Researcher: What is the target, and where does the binder sit?

Modeller: It is an XRE family transcriptional regulator from Priestia, possibly just one domain. The site spans two helical stretches and the loops beside them. All structures and outcomes here are computed by structure prediction, not measured in an assay.

Researcher: The target reads: MLWQEKAKTKLGKFLHKYDIPQSELHKWTNKYVSQTMISRMCVEKEYTPTTDKVNAILKALRKYVDNDVTYEDFWM

Our starting minibinder, 91 residues long, reads: SLEEETRQKRKLLDKLIVIAEDVPDDSLATLLKILMHKMAKAGVSKEGIEEFAKKVSKMSPKEIKEELAKMAEKLKKIVEALEKEVEEENQ

This is the structural model for those sequences.
């Protein structure tokens, strides 16, 4: 199903689980990580974000969602 | 177990504090949904969560943050007492 394919990554599934819009995550990174880049992180399993983008996403998720998330939860 | 319940209540407390002090007003709708998820994990009944949702639906962002701060003060006392009890059981 196409919507399930669009949420292929662990990050994509996590945002879906908590009903977090990509626009909110963008805002939570102080707009540092664009919505386009977040979309790529949610659907492209082969996409390897740069370390600064990864850290911005993790900082936002730890602050607003779950303090215990790690790099390995989403990119390993 | 008492240890797991205490841990979930600590996580709820930490989230209450963050939302009360350090979030944009226009993120409150999303963050309150996440908070209600953590309330359920911490053992708050479905009815308690529904009452909370109804109460905050009538509030401004400032009033919501003030209410969450009050909840955090009450929960802090409970969590600290429970953490003491967990430590005593581990001795």
């Amino acid at each position: 199903m196409l919507w399930q394919e669009k949420a292929k990554t662990k990050l994509g599934k996590f945002l879906h689980k908590y009903d977090i819009p990509q626009s909110e995550l963008h805002k939570w990174t102080n707009k540092y990580v664009s919505q386009t880049m977040i979309s790529r992180m949610c659907v492209e399993k082969e996409y390897t974000p740069t370390t600064d983008k990864v850290n911005a996403i993790l900082k936002a998720l730890r602050k607003y969602v779950d303090n215990d998330v790690t790099y390995e939860d989403f990119w390993m | 177990s008492l240890e797991e319940e205490t841990r979930q209540k600590r996580k709820l407390l930490d989230k209450l504090i963050v939302i009360a002090e350090d979030v944009p007003d226009d993120s409150l709708a999303t963050l309150l949904k996440i908070l209600m998820h953590k309330m359920a994990k911490a053992g708050v009944s479905k009815e308690g969560i529904e009452e909370f949702a109804k109460k905050v639906s009538k509030m401004s962002p400032k009033e919501i943050k003030e209410e969450l701060a009050k909840m955090a003060e009450k929960l802090k006392k409970i969590v600290e007492a429970l953490e003491k009890e967990v430590e005593e059981e581990n001795q």

Begin with binder K38, in helix 2, which hydrogen-bonds to the backbone of target V65. Would swapping in K38R be an upgrade?

Modeller: No, the prediction is more of a wash. Arginine trades that bond for a salt bridge with target D66, perhaps an even exchange. We keep lysine.

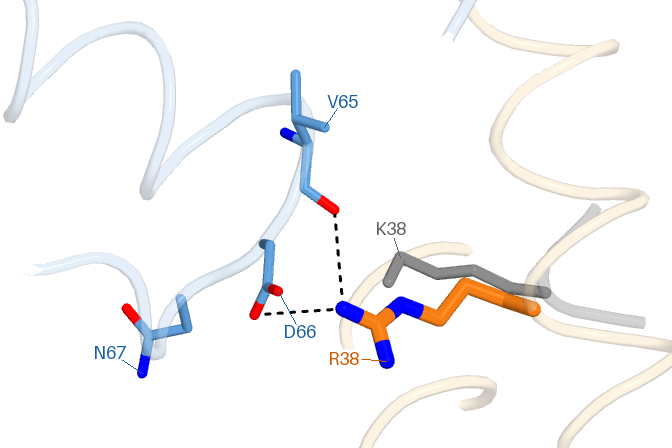
K38R near target V65, D66 and N67, with the old side chain gray, the new one orange and the target's residues blue. Only one of the repeated predictions is pictured each time, with dashes for its possible hydrogen bonds; the discussion ignores those that don't recur across predictions.

Researcher: Were the binder to carry K38H at that same backbone contact, how would it fare?

Modeller: Likely better, by prediction, so it becomes the working design. Histidine keeps the bond to target V65. Binder R7 and K11 gain salt bridges with target D68 and D66, while some contacts around target K63 and Y64 drop out. The shorter side chain may let the binder settle differently.

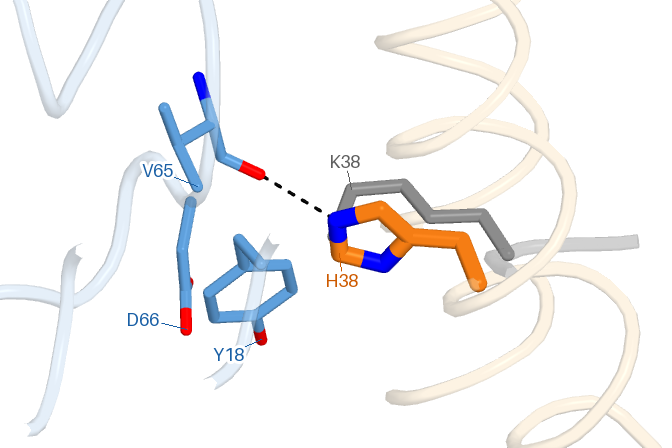
K38H beside target Y18, V65 and D66.

Researcher: Binder K15, in helix 1, bonds to the backbone of target K63 and rests against Y64 and V65. Would ordering K15E give me a better binder?

Modeller: Yes, a better one is predicted, and we keep it. Glutamate only grazes target Y64 and V65, while binder S27 gains a hydrogen bond to target W28. Its own contacts don't explain the gain.

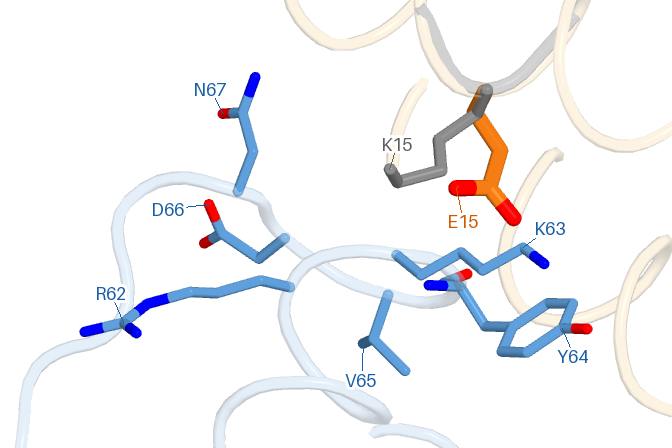
K15E beside target residues R62 through N67.

Researcher: Binder D14, in helix 1, hydrogen-bonds to target N67, and L31, in helix 2, lies against target W28 and Y64. Does D14N+L31Q reduce binding?

Modeller: No, predicted binding holds, and the working design stays. N14 hardly reaches target N67. Q31 touches target Y64 and bonds to its backbone, but binder positions 27, 30 and 31 all lose target W28. Opposing effects could be cancelling.

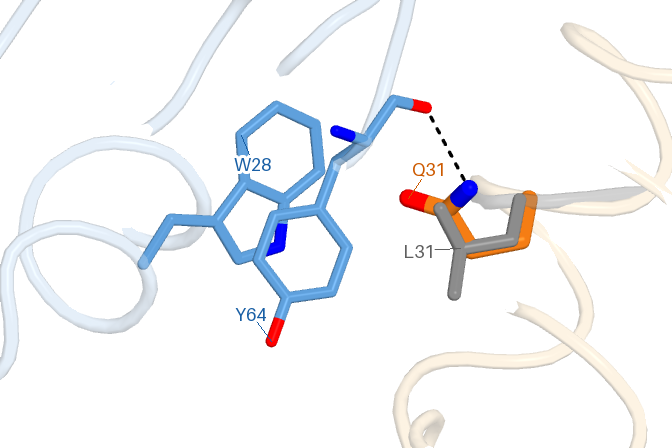
L31Q, from the paired edit, with target W28 and Y64.

Researcher: Suppose we swap in D14N alone, again at the bond to target N67. An upgrade?

Modeller: Yes, a predicted upgrade, and it carries forward. That bond fades, as does the salt bridge from binder K33 to target D19. Removing a negative charge near target D66 and D68 may be what helps. It also suggests L31Q offset this gain in the pair.

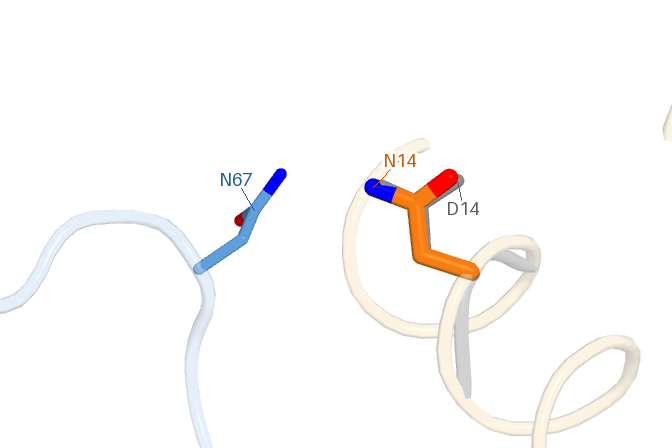
D14N beside target N67.

Researcher: Binder T30, in helix 2, sits against target E24 and W28, while K54, in helix 3, has no stable contact. How would T30I+K54E fare?

Modeller: Far worse in the prediction, so we drop it. I30 touches target P21 and E24 but loses W28, and E54 stays out of contact. Position 30 is the natural suspect, though this pair cannot assign blame.

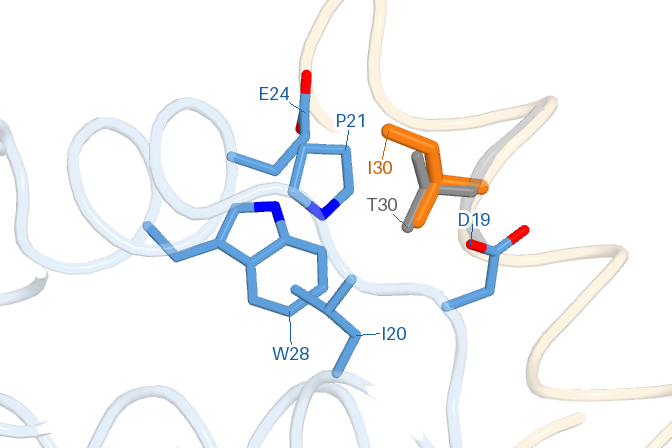
T30I, from the paired edit, among target D19, I20, P21, E24 and W28.

Researcher: Binder S27, early in helix 2, hydrogen-bonds to target E24, K27 and W28. Would S27T give me a better binder?

Modeller: No, an equivalent one is expected, so serine stays. Threonine retains a hydroxyl and the bonds to target E24 and W28, which may be the ones that matter.

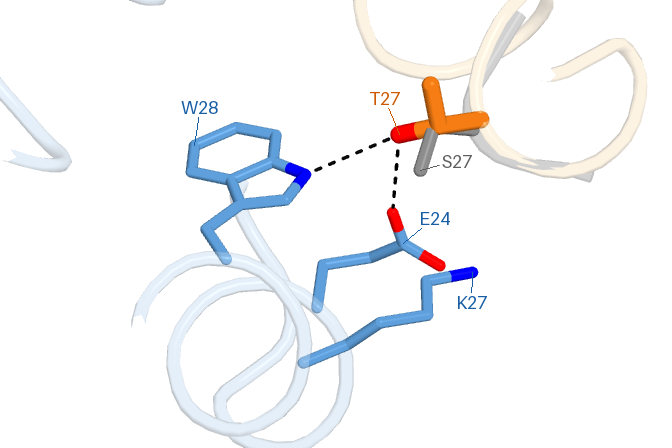
S27T with target E24, K27 and W28.

Researcher: Binder K41, in helix 2, bonds to target Y18 but sits near the like charge of target K17. Does K41V reduce binding?

Modeller: No, computed binding holds, and we keep lysine. Valine makes no lasting contact, so relief from repulsion may balance the lost hydrogen bond.

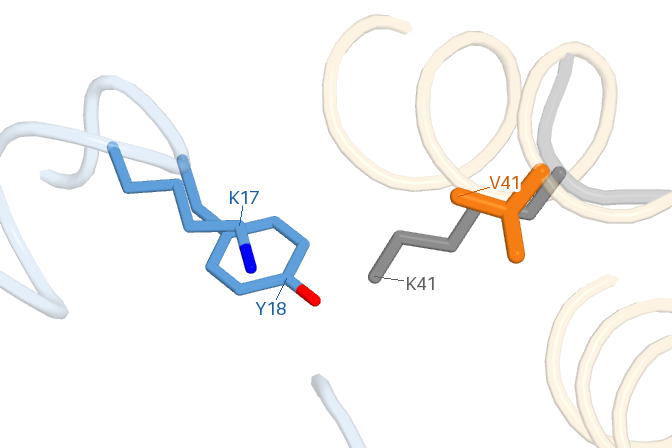
K41V near target K17 and Y18.

Researcher: Binder K11, in helix 1, lies against target D66 and D68 and forms salt bridges with both. Would K11S be an upgrade?

Modeller: No, a predicted downgrade, and we discard it. Serine only brushes target D68. It probably lacks both the reach and the charge for this acidic loop.

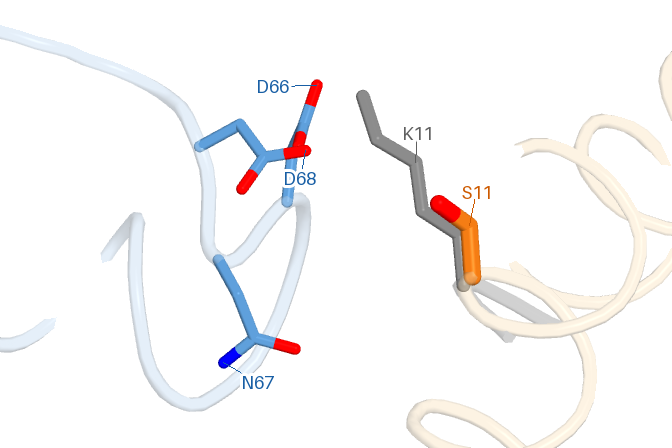
K11S facing target D66, N67 and D68.

Researcher: Back to binder L31, against target W28 and Y64. How would L31R fare?

Modeller: The prediction is far worse, so leucine stays. No reliable bound arrangement emerges, leaving no contacts to read. A long, charged side chain plausibly fits poorly between those aromatic rings.

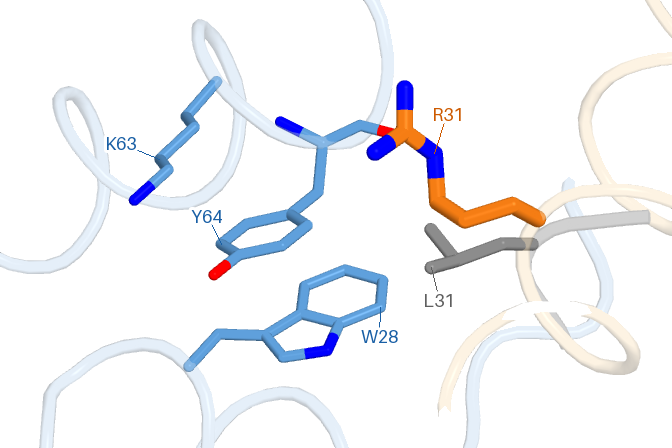
L31R near target W28, K63 and Y64.

Researcher: Would K11M, replacing the lysine that bridges target D66 and D68, give me a better binder?

Modeller: No, a worse one is predicted, so K11 remains. Methionine is long enough to touch target D66 but makes neither salt bridge. Taken with serine, this points to the positive charge as what counts.

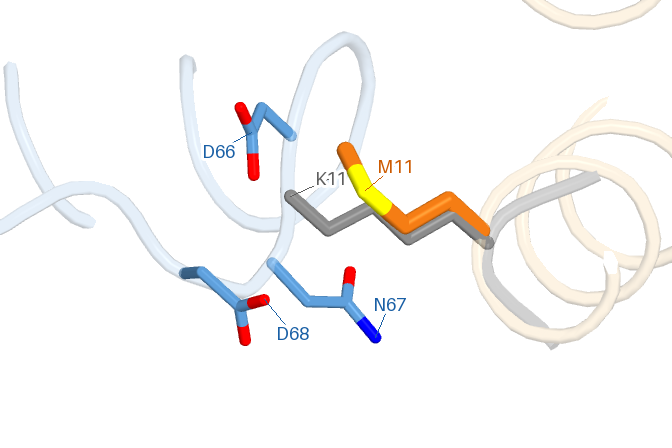
K11M facing target D66, N67 and D68.

Researcher: Binder K33, in helix 2, now just skims target D19. Does K33F reduce binding?

Modeller: Yes, it reduces predicted binding, and we reject it. Phenylalanine finds no steady partner. Lysine may offer a loose attraction to target D19, but such thin contacts explain little.

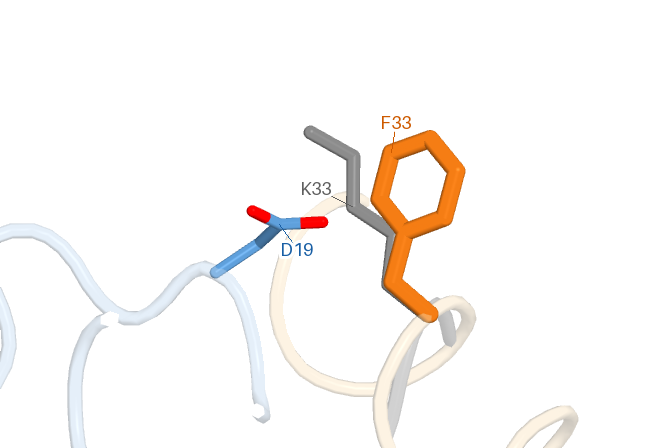
K33F near target D19.

Researcher: Binder V23, in the loop before helix 2, scarcely meets target Y64. I34, within that helix, nestles against target Y18, I20 and V65. Would V23I+I34V be an upgrade?

Modeller: Yes, a predicted upgrade, and both enter the working design. I23 and its binder neighbour P24 now press on target Y64, while V34 keeps all three partners. The hydrophobic surfaces may fit more closely, though this step doesn't separate the edits.

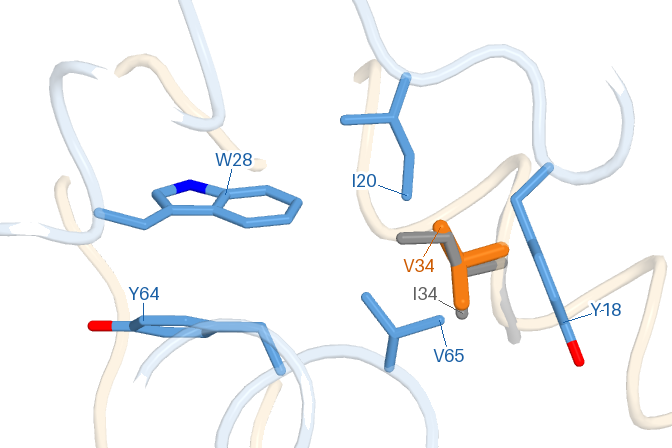
I34V, from the paired edit, among target Y18, I20, W28, Y64 and V65.

Researcher: How would L31Q fare alone, replacing the leucine against target W28 and Y64?

Modeller: Far worse than the working design, by prediction, so we leave it out. Glutamine touches target W28 and bonds to the backbone of Y64, but binder P24 loses Y64 and binder S27 loses its bond to W28. This patch seems to prefer a nonpolar side chain. The earlier tie came on a different background and included the helpful D14N.

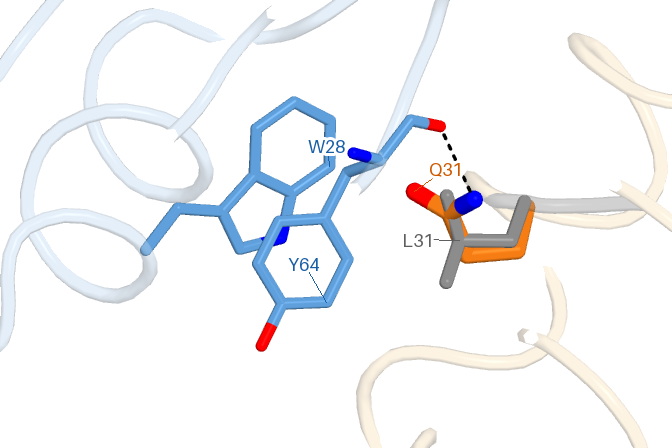
L31Q with target W28 and Y64.

Researcher: Binder V34 contacts target Y18, I20 and V65, and binder K54 has no steady partner. Would V34I+K54E give me a better binder?

Modeller: No, a worse one is expected, and we keep neither edit. I34 has the same partners and E54 has none, but binder H37 loses target K17. Extra bulk might nudge helix 2, though either edit could be responsible.

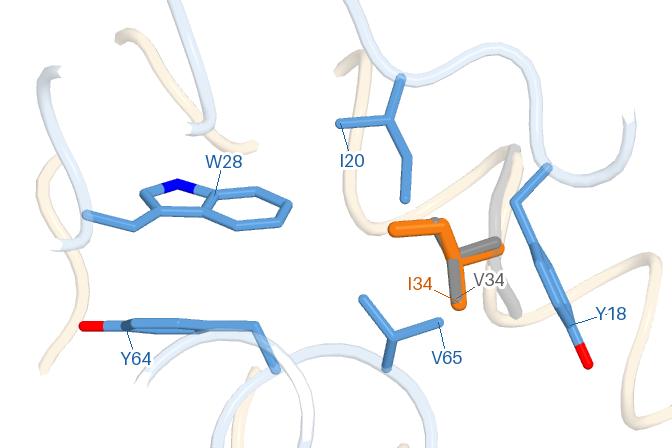
V34I, from the paired edit, among target Y18, I20, W28, Y64 and V65.

Researcher: Binder T30 now rests on target I20, E24 and W28. Does T30I alone reduce binding?

Modeller: Yes, it greatly reduces predicted binding, so threonine stays. Isoleucine touches target P21 instead of I20, while keeping E24 and W28. A large loss therefore needs neither K54E nor lost contact with W28. The spot may be too tight for isoleucine, or too polar beside target E24.

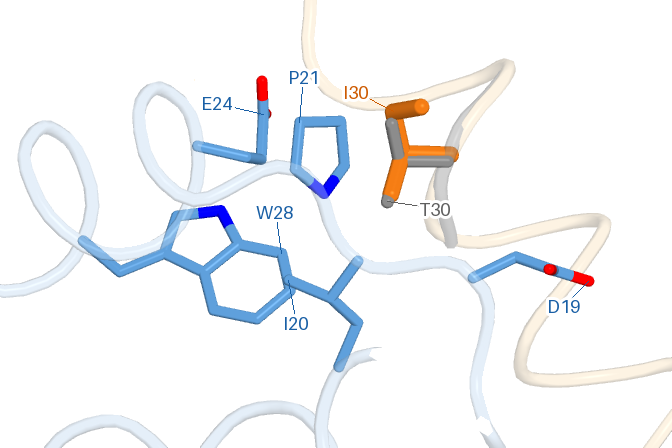
T30I among target D19, I20, P21, E24 and W28.

Researcher: And V34I alone, where valine meets target Y18, I20 and V65. An upgrade?

Modeller: No, a predicted downgrade, so valine stays. Isoleucine keeps those partners, but binder T30 loses target I20 and binder H37 loses target K17. One extra carbon may hold the helix away. This supports a contribution from I34V in its pair, while V23I remains untested alone.

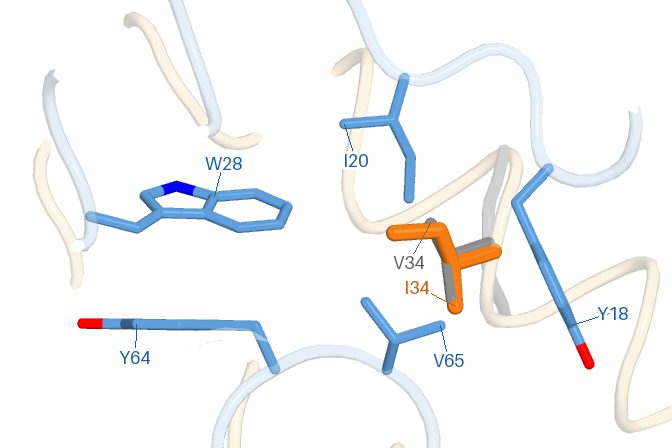
V34I among target Y18, I20, W28, Y64 and V65.

Researcher: Which design comes out best overall?

Modeller: The one carrying D14N+K15E+V23I+I34V+K38H. It is predicted to bind far better than the start, with a confidently modelled interface.

Its sequence is: SLEEETRQKRKLLNELIVIAEDIPDDSLATLLKVLMHHMAKAGVSKEGIEEFAKKVSKMSPKEIKEELAKMAEKLKKIVEALEKEVEEENQ

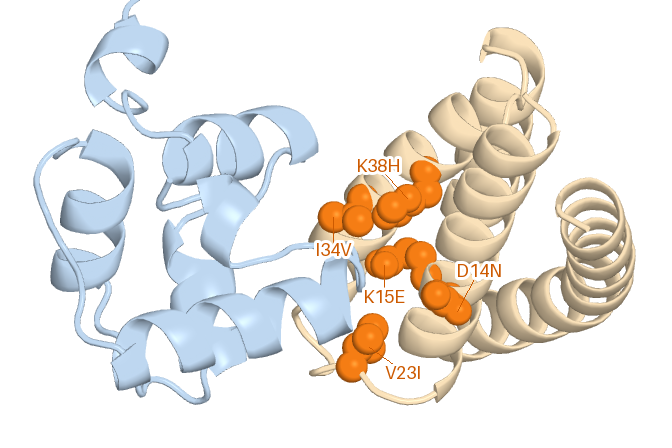
The whole final complex, with the target pale blue, the binder pale orange and side chains that differ from the start as orange spheres.

Researcher: So what does this target want from a binder?

Modeller: The predictions favor a close-fitting helix 2: leucine at 31 against target W28 and Y64, compact valine at 34 against target Y18, I20 and V65, and small, polar threonine at 30. Binder V18, I23 and P24 add nonpolar cover on target Y64.

Around that core, they favor a positive charge at 11 for target D66 and D68, and histidine at 38 for the backbone of target V65. Serine or threonine at 27 supplies a hydroxyl for target E24 and W28. Binder D22 and D26 pair with target K63 and K27, though neither is varied here. Asparagine at 14 and glutamate at 15 are preferred despite little direct contact, and 41 accepts lysine or valine.

They argue against glutamine or arginine at 31, the bulkier isoleucine at 30 or 34, phenylalanine at 33, and removing the charge at 11.